# Side chains at the interface of a minibinder and a fimbrial assembly protein

The target is a fimbrial assembly membrane protein from Bdellovibrionales.

Target sequence: MFFKSKKVIGLDIGSSSIKLAEMDVSGKGAQLLSFGFAPTPPNAVSGGEIVDIASVGIAIQQLINEVKTKRKIIATAMWGTAVIVKKITIPKMDRKLIKDQIRFEAEQYIPFDINNISLAHHILNSSASPDAMDILLIAAQNELVTQYTQVIEVSGLTCGVLDVSGFALANAFELNYGKIPGEVIGILNFGASITNFVVLQNGEVIFCRDIPVGGANYTNEIHKAMGVTVAEAEALKLSAISRREVPDEVHSIISATNEAVTEEIRSSLDFLSATTNGLVLSRCFYTGGSSATSGLVETVSRVTGIMMEPFNPFLRVKANPKKFSPEYLDQISSFAGVVTGLALREQGDAT

Starting binder, the first reference: SLSQNVYFDGVNPEFERELRALVREFRRLALEGDEEGFERLMRAIAREDGLDDEEYRRMRRKMRRLYRKARREGLSDEEVRDEIMEIRREMNR

Predicted starting complex, target first:
């Protein structure tokens, strides 16, 4: 199927869980067809690297079998510090010259051996002047790309799209909220090991960074302060989030950790300001499995002064109520942002 | 369609192989002026893609315009590839 784009299975490979979604997108809107999730095999994904390809491949295969799909094409995403996203400005030029110019820019600014990198680019609609064009340069080492394509291949599937989690989040946002002209909008996705931070200006991504804080920060502080195992610390954290009775020390540790996580977010906002000539967010949307941590969003809003709003990845998504109860949709919505954006992709939808 | 689509080349070697084959065959047909070959290729694509009559006519019209351009201007493989991908984007808009 060459001129009709092939539909994909969205697959979000996180450090704590693997998420799978299928979407049907038409002129009438988007419909959720399937959703699945499973624990990531322990220590198999670290810092965005898939260090145990075989075990992750088995987990993916099991999820695919559970949803009984006929689709064979995967859209997945890289994340972590091995993925570089940089906005550059180049002279306006013919499309056939852009690839060479981007390769030149990568050699100048990205500390990778040019023979070992994979490049992607995204041309922005806005520019600094009428004789220039703004481009997002996206770079990853070939080794990282291979880990993701290989894990899909050992699962018995085809990797048709390799994306970046921040861009998938931005697509999920655009589906549900549209492009919002005249605003600088943040998206924070609070994950297990990292928090994705994406900034949209006039509906386009202009900044994308992964902040090295997430749910594991809480677990580690409880483990350390109370002398319990990591597994016991995780259980205490989850009990506190579910409003079950826990020792008062757990609440104190969570509150202190909220302040530390928020400082890392504030530092990333300072970096945004420094690299964008003073851009400031007007609003920030939040999601992620760790976003429900008691007091976290309130602490971020208080310390940064930014209005925080929940991101609903299913706001404009239809779902068969016989298959997806409202309660189930509420349950999965907090960790479905990236996988929803991936499920909206199609093989060859960017060149 | 959505605005923030990222794609790394070479990720899907089967798709890339199919695209190269299509580009090479289409360009050969155009440069040789093989009208029957062009029509056979268009029908084969429509069958494989499951295009309805409206989609087929739209695809065929865009591809015929490219066929004439490739003959007239002697387009390279890369130029034909870029134009085919643009037609693909238009077909999915």

All structures and binding changes described here are computed predictions, not experimental observations.

## The binder's helices and Phe8

Binder Leu22, in helix 1, rests against target Phe2 and Phe3. Is binding worse or better with L22F?

Neither; predicted binding is about the same, and the reference stays. The ring meets the same two phenylalanines, suggesting that leucine already supplies enough nonpolar surface.

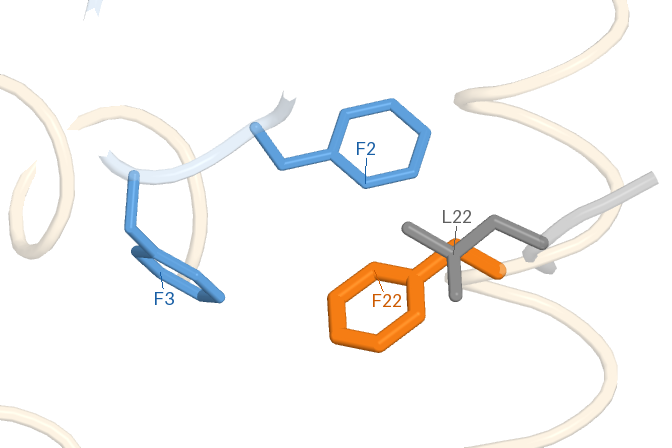
L22F beside target Phe2 and Phe3, with the old side chain gray, the new one orange and target residues blue. Dashes in these pictures mark polar contacts in a single prediction; only those that persist from model to model count as bonds in the text.

Binder Ser1 and Glu48 graze target Glu174 and Met1, respectively, while Ile84 in helix 4 lies against target Phe2 and Phe3. Is binding gained or reduced with S1M/E48D/I84N?

Neither is predicted, so the swaps are dropped. Binder Met1 and Asp48 remain marginal, and Asn84 keeps only target Phe2. These positions appear tolerant.

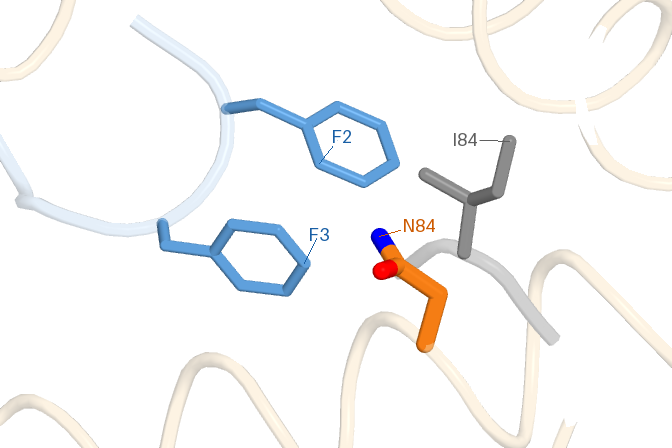
I84N with target Phe2 and Phe3.

Binder Glu14, in helix 1, has no lasting target contact. How does E14D alter the interaction?

The modelled interaction is essentially unaltered, and the reference stands. Aspartate keeps the charge and likewise finds no partner, which probably explains the result.

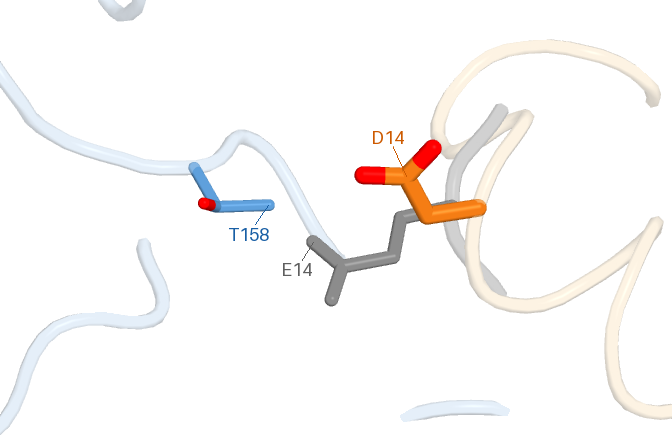
E14D with target Thr158.

Phe8, in the binder's N-terminal loop, nestles among target Met78, Ser118, Leu119, Ala120, Ile138, Leu162 and Val164, whereas binder Glu14 is unengaged. What impact does F8L/E14L have on binding strength?

Predicted strength decreases, and both swaps are discarded. This variant cannot be placed reliably on the target, so its contacts are unknown. Leucine may underfill the largely hydrophobic pocket that holds the ring, though E14L could also contribute.

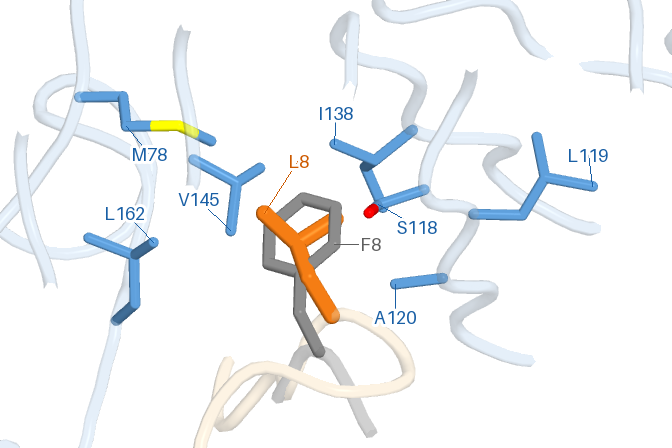
F8L with target Met78, Ser118, Leu119, Ala120, Ile138, Val145 and Leu162.

In binder helix 4, Ile87 touches target Phe3, and Asn92 hydrogen-bonds to target Ser5 and the Phe3 backbone. Is it true that I87V/N92M would impair recognition?

Not true; predicted recognition holds about steady, and the reference is retained. Binder Val87 still reaches target Phe3, while Met92 leans on target Lys4 and Ser5. New packing may offset the lost hydrogen bonds.

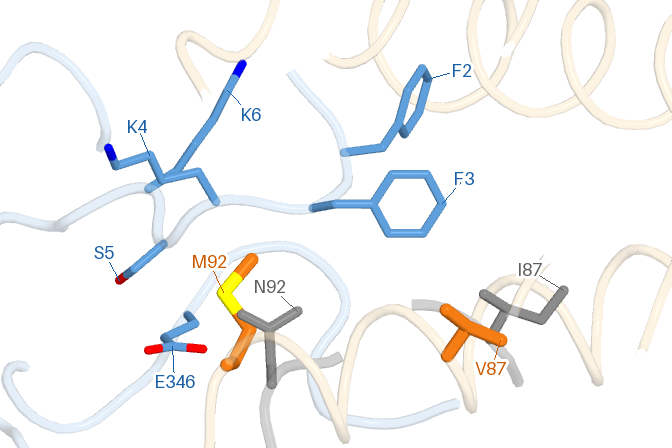
I87V/N92M with target Phe2, Phe3, Lys4 and Ser5.

## Along the binder's N-terminal loop

Binder Gln4 lies against target Ala170, Asn171 and Val205 and hydrogen-bonds to the backbone of target Gly203 and Val205. Does Q4M leave binding intact?

Yes, and it improves predicted binding, making this design the reference. Met4 settles against target His122, Phe167 and Val205, preserving the bond from its own backbone to target Asn171. Some nearby hydrogen bonds disappear, so the likely explanation is that a flexible, nonpolar side chain suits this partly aromatic patch better than an amide.

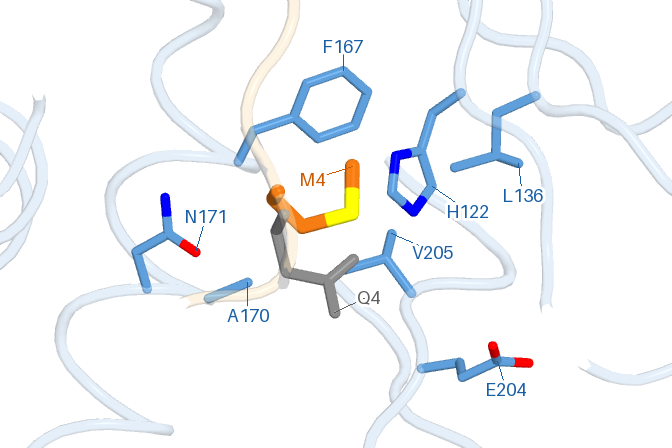
Q4M with target His122, Phe167, Ala170, Asn171 and Val205.

Binder Asn5 touches target Arg345 and Asp349, hydrogen-bonding to the former. Leu51, in the loop after binder helix 2, touches target Lys4. Is binding worse or better with N5R/L51Y?

Better, by prediction, and both swaps enter the reference. Arg5 keeps the same neighbours but now bonds to the backbone of target Asp349, and Tyr51 covers target Phe3 as well as Lys4. A positive charge near the aspartate and added aromatic packing could each help; this round cannot separate them.

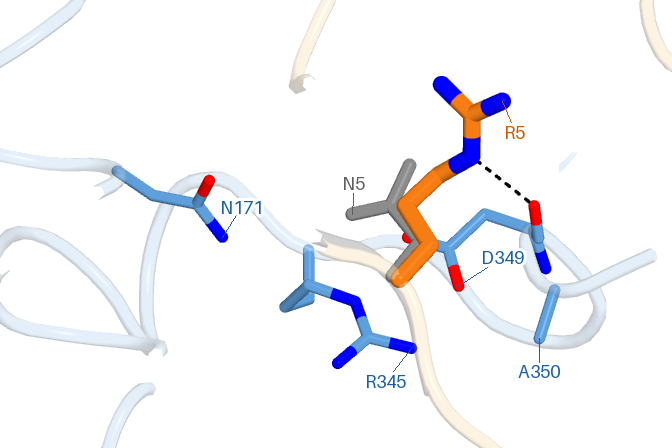
N5R with target Asn171, Arg345, Asp349 and Ala350.

In the binder's N-terminal loop, Val6 sits against target Asp163 and Phe167, and Tyr7 against target Ala350. Is binding gained or reduced with V6F/Y7E?

Predicted binding is greatly reduced, and neither swap is kept. Phe6 additionally reaches target Ala120, Ile138 and Val164, but binder Asn12 and Phe15 lose contacts, hinting that the bulky ring shifts the loop. Glu7 also brings negative charge near target Asp349. Crowding, the missing tyrosine ring and repulsion may all contribute.

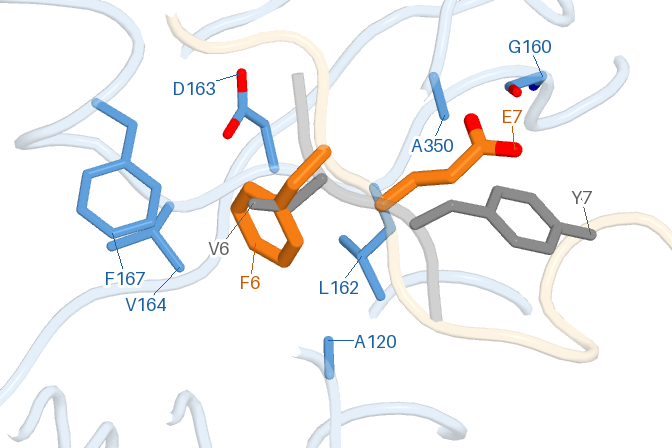
V6F/Y7E with target Ala120, Asp163, Val164, Phe167 and Ala350.

Binder Leu2, near the start of the chain, contacts target Asn171, Leu344 and Arg345. Binder Tyr7 touches target Ala350, and Glu48 in helix 2 touches target Met1. How does L2N/Y7N/E48M alter the interaction?

The computed interaction is diminished, so the reference stays. Asn2 hydrogen-bonds to target Asn171 and the Leu344 backbone, Asn7 turns to the backbone of target Gly160 and Leu162, and Met48 remains on target Met1. The new bonds may not repay the cost of shedding water and losing nonpolar packing, although no single swap can be blamed.

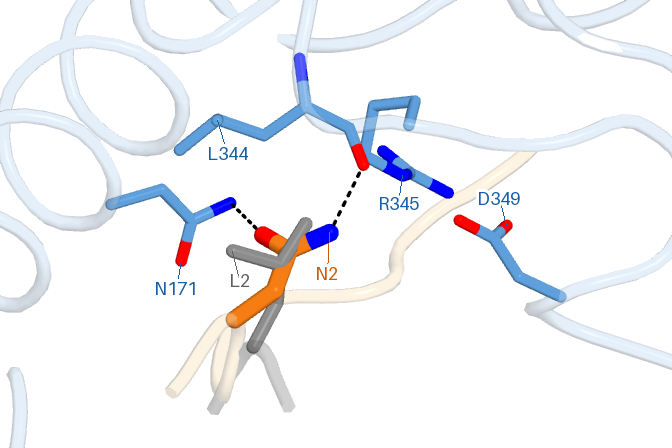
L2N with target Asn171, Leu344, Arg345 and Asp349.

## Around the target's two tails

Binder Leu2 lies against target Asn171, Leu344 and Arg345. In binder helix 1, Phe15 touches target Phe2, Gln347 and Gly348, and Leu19 touches target Phe2. What impact does L2M/F15I/L19K have on binding strength?

Predicted strength falls sharply, and the swaps are set aside. Met2 keeps the leucine's partners, but Ile15 meets only target Met1 and Gln347, and Lys19 merely brushes target Thr351. Both helix positions leave target Phe2, and binder Arg88 stops packing against it. Uncovering that ring is a plausible cause, though the swaps are not separated.

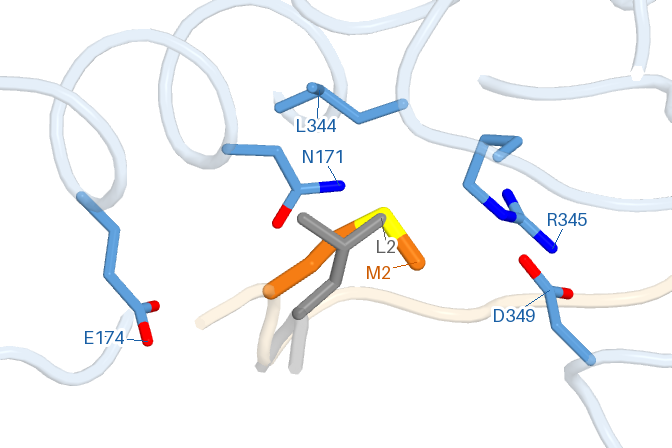
L2M with target Asn171, Glu174, Leu344, Arg345 and Asp349.

Binder Asn12, just before helix 1, touches target Gly160. Binder Glu48 touches target Met1, and Lys62 in helix 3 has no steady target partner. Is it true that N12D/E48A/K62Y would impair recognition?

Not true; recognition is expected to improve, and all three swaps join the reference. Asp12 keeps target Gly160 and adds a hydrogen bond to target Gln347, while Ala48 scarcely reaches target Met1 and Tyr62 stays unengaged. A carboxylate accepts hydrogen bonds well, which could explain the gain, but the credit belongs to the set.

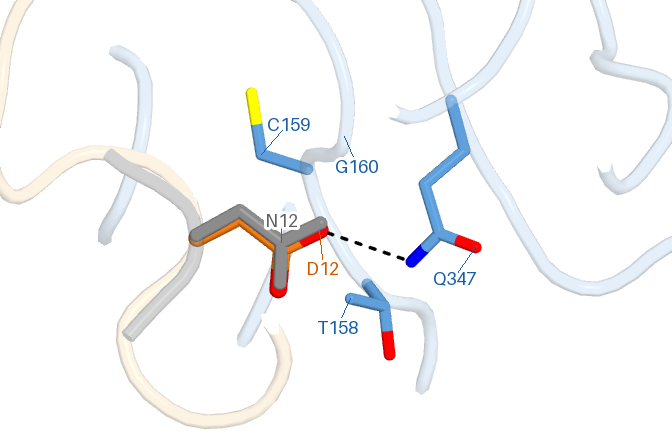
N12D with target Thr158, Cys159, Gly160 and Gln347.

Binder Tyr7 now spans target Ala350 and Thr351. Does Y7E alone leave binding intact?

No, it impairs predicted binding, so tyrosine stays. Glu7 retains only target Ala350, and binder Arg5 loses its packing against target Arg345. The broad ring probably supports this tail better than a carboxylate does. The loss is smaller than with V6F/Y7E, suggesting that V6F adds its own penalty, although the references differ.

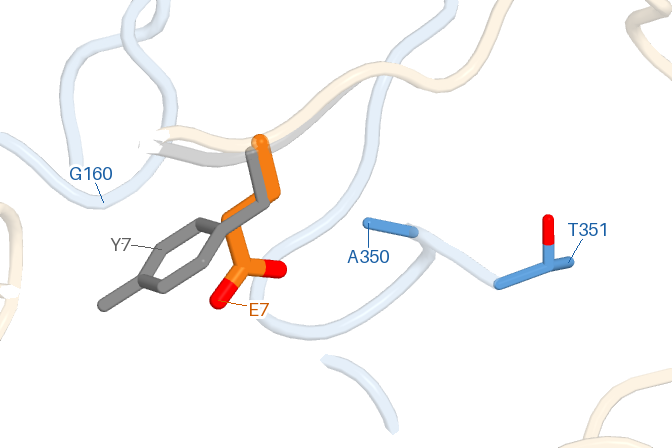
Y7E with target Gly160, Ala350 and Thr351.

Binder Arg5 contacts target Arg345 and Asp349, Tyr7 covers target Ala350 and Thr351, and Leu19 meets target Phe2. Is binding worse or better with R5M/Y7I/L19A?

Worse, by prediction, and the reference is kept. Met5 loses target Arg345 and the bond to the Asp349 backbone, Ile7 trades target Thr351 for Val161, and Ala19 still touches target Phe2 with a smaller side chain. Together they may loosen the hold on both tails.

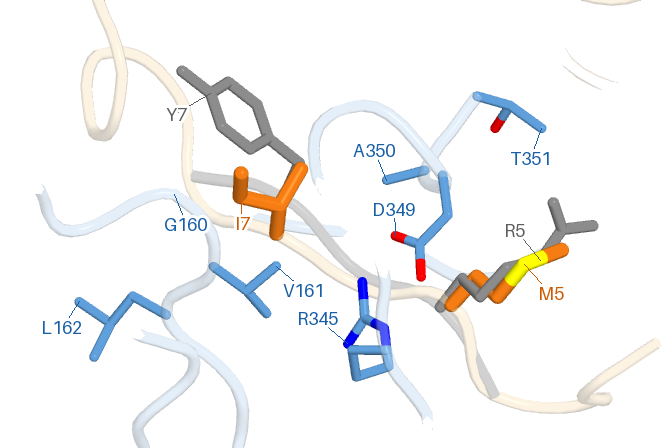
R5M/Y7I with target Val161, Arg345, Asp349, Ala350 and Thr351.

## The whole interface

The best design carries Q4M/N5R/N12D/E48A/L51Y/K62Y. It is predicted to bind far better than the start, with a confidently modelled interface.

Final sequence: SLSMRVYFDGVDPEFERELRALVREFRRLALEGDEEGFERLMRAIARADGYDDEEYRRMRRYMRRLYRKARREGLSDEEVRDEIMEIRREMNR

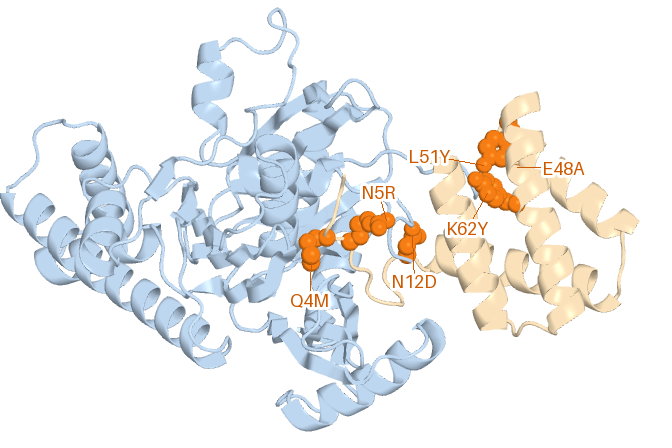
The final complex, with the target pale blue, the binder pale orange and side chains that differ from the start as orange spheres.

The predictions favor a binder whose N-terminal loop carries well-fitted hydrophobic and aromatic side chains. The clearest evidence, from single swaps, supports Met4 against target His122, Phe167 and Val205, and Tyr7 against the target's C-terminal tail. Combined swaps suggest keeping a nonpolar Leu2, a compact Val6 and an aromatic Phe8, with binder Phe15 and Leu19 covering target Phe2.

They also favor, as members of groups, binder Arg5 and Asp12 for hydrogen bonds to the C-terminal tail and Tyr51 for packing on target Phe3 and Lys4. The swaps tried at binder positions 1, 22, 84, 87 and 92 make little predicted difference.

The predictions argue against glutamate at binder position 7 and, less directly, against bulk at 6, smaller side chains at 7, 8 or 15, and replacing the leucines at 2 and 19. Extra hydrogen bonds alone do not ensure better predicted binding when nonpolar packing is given up to make them.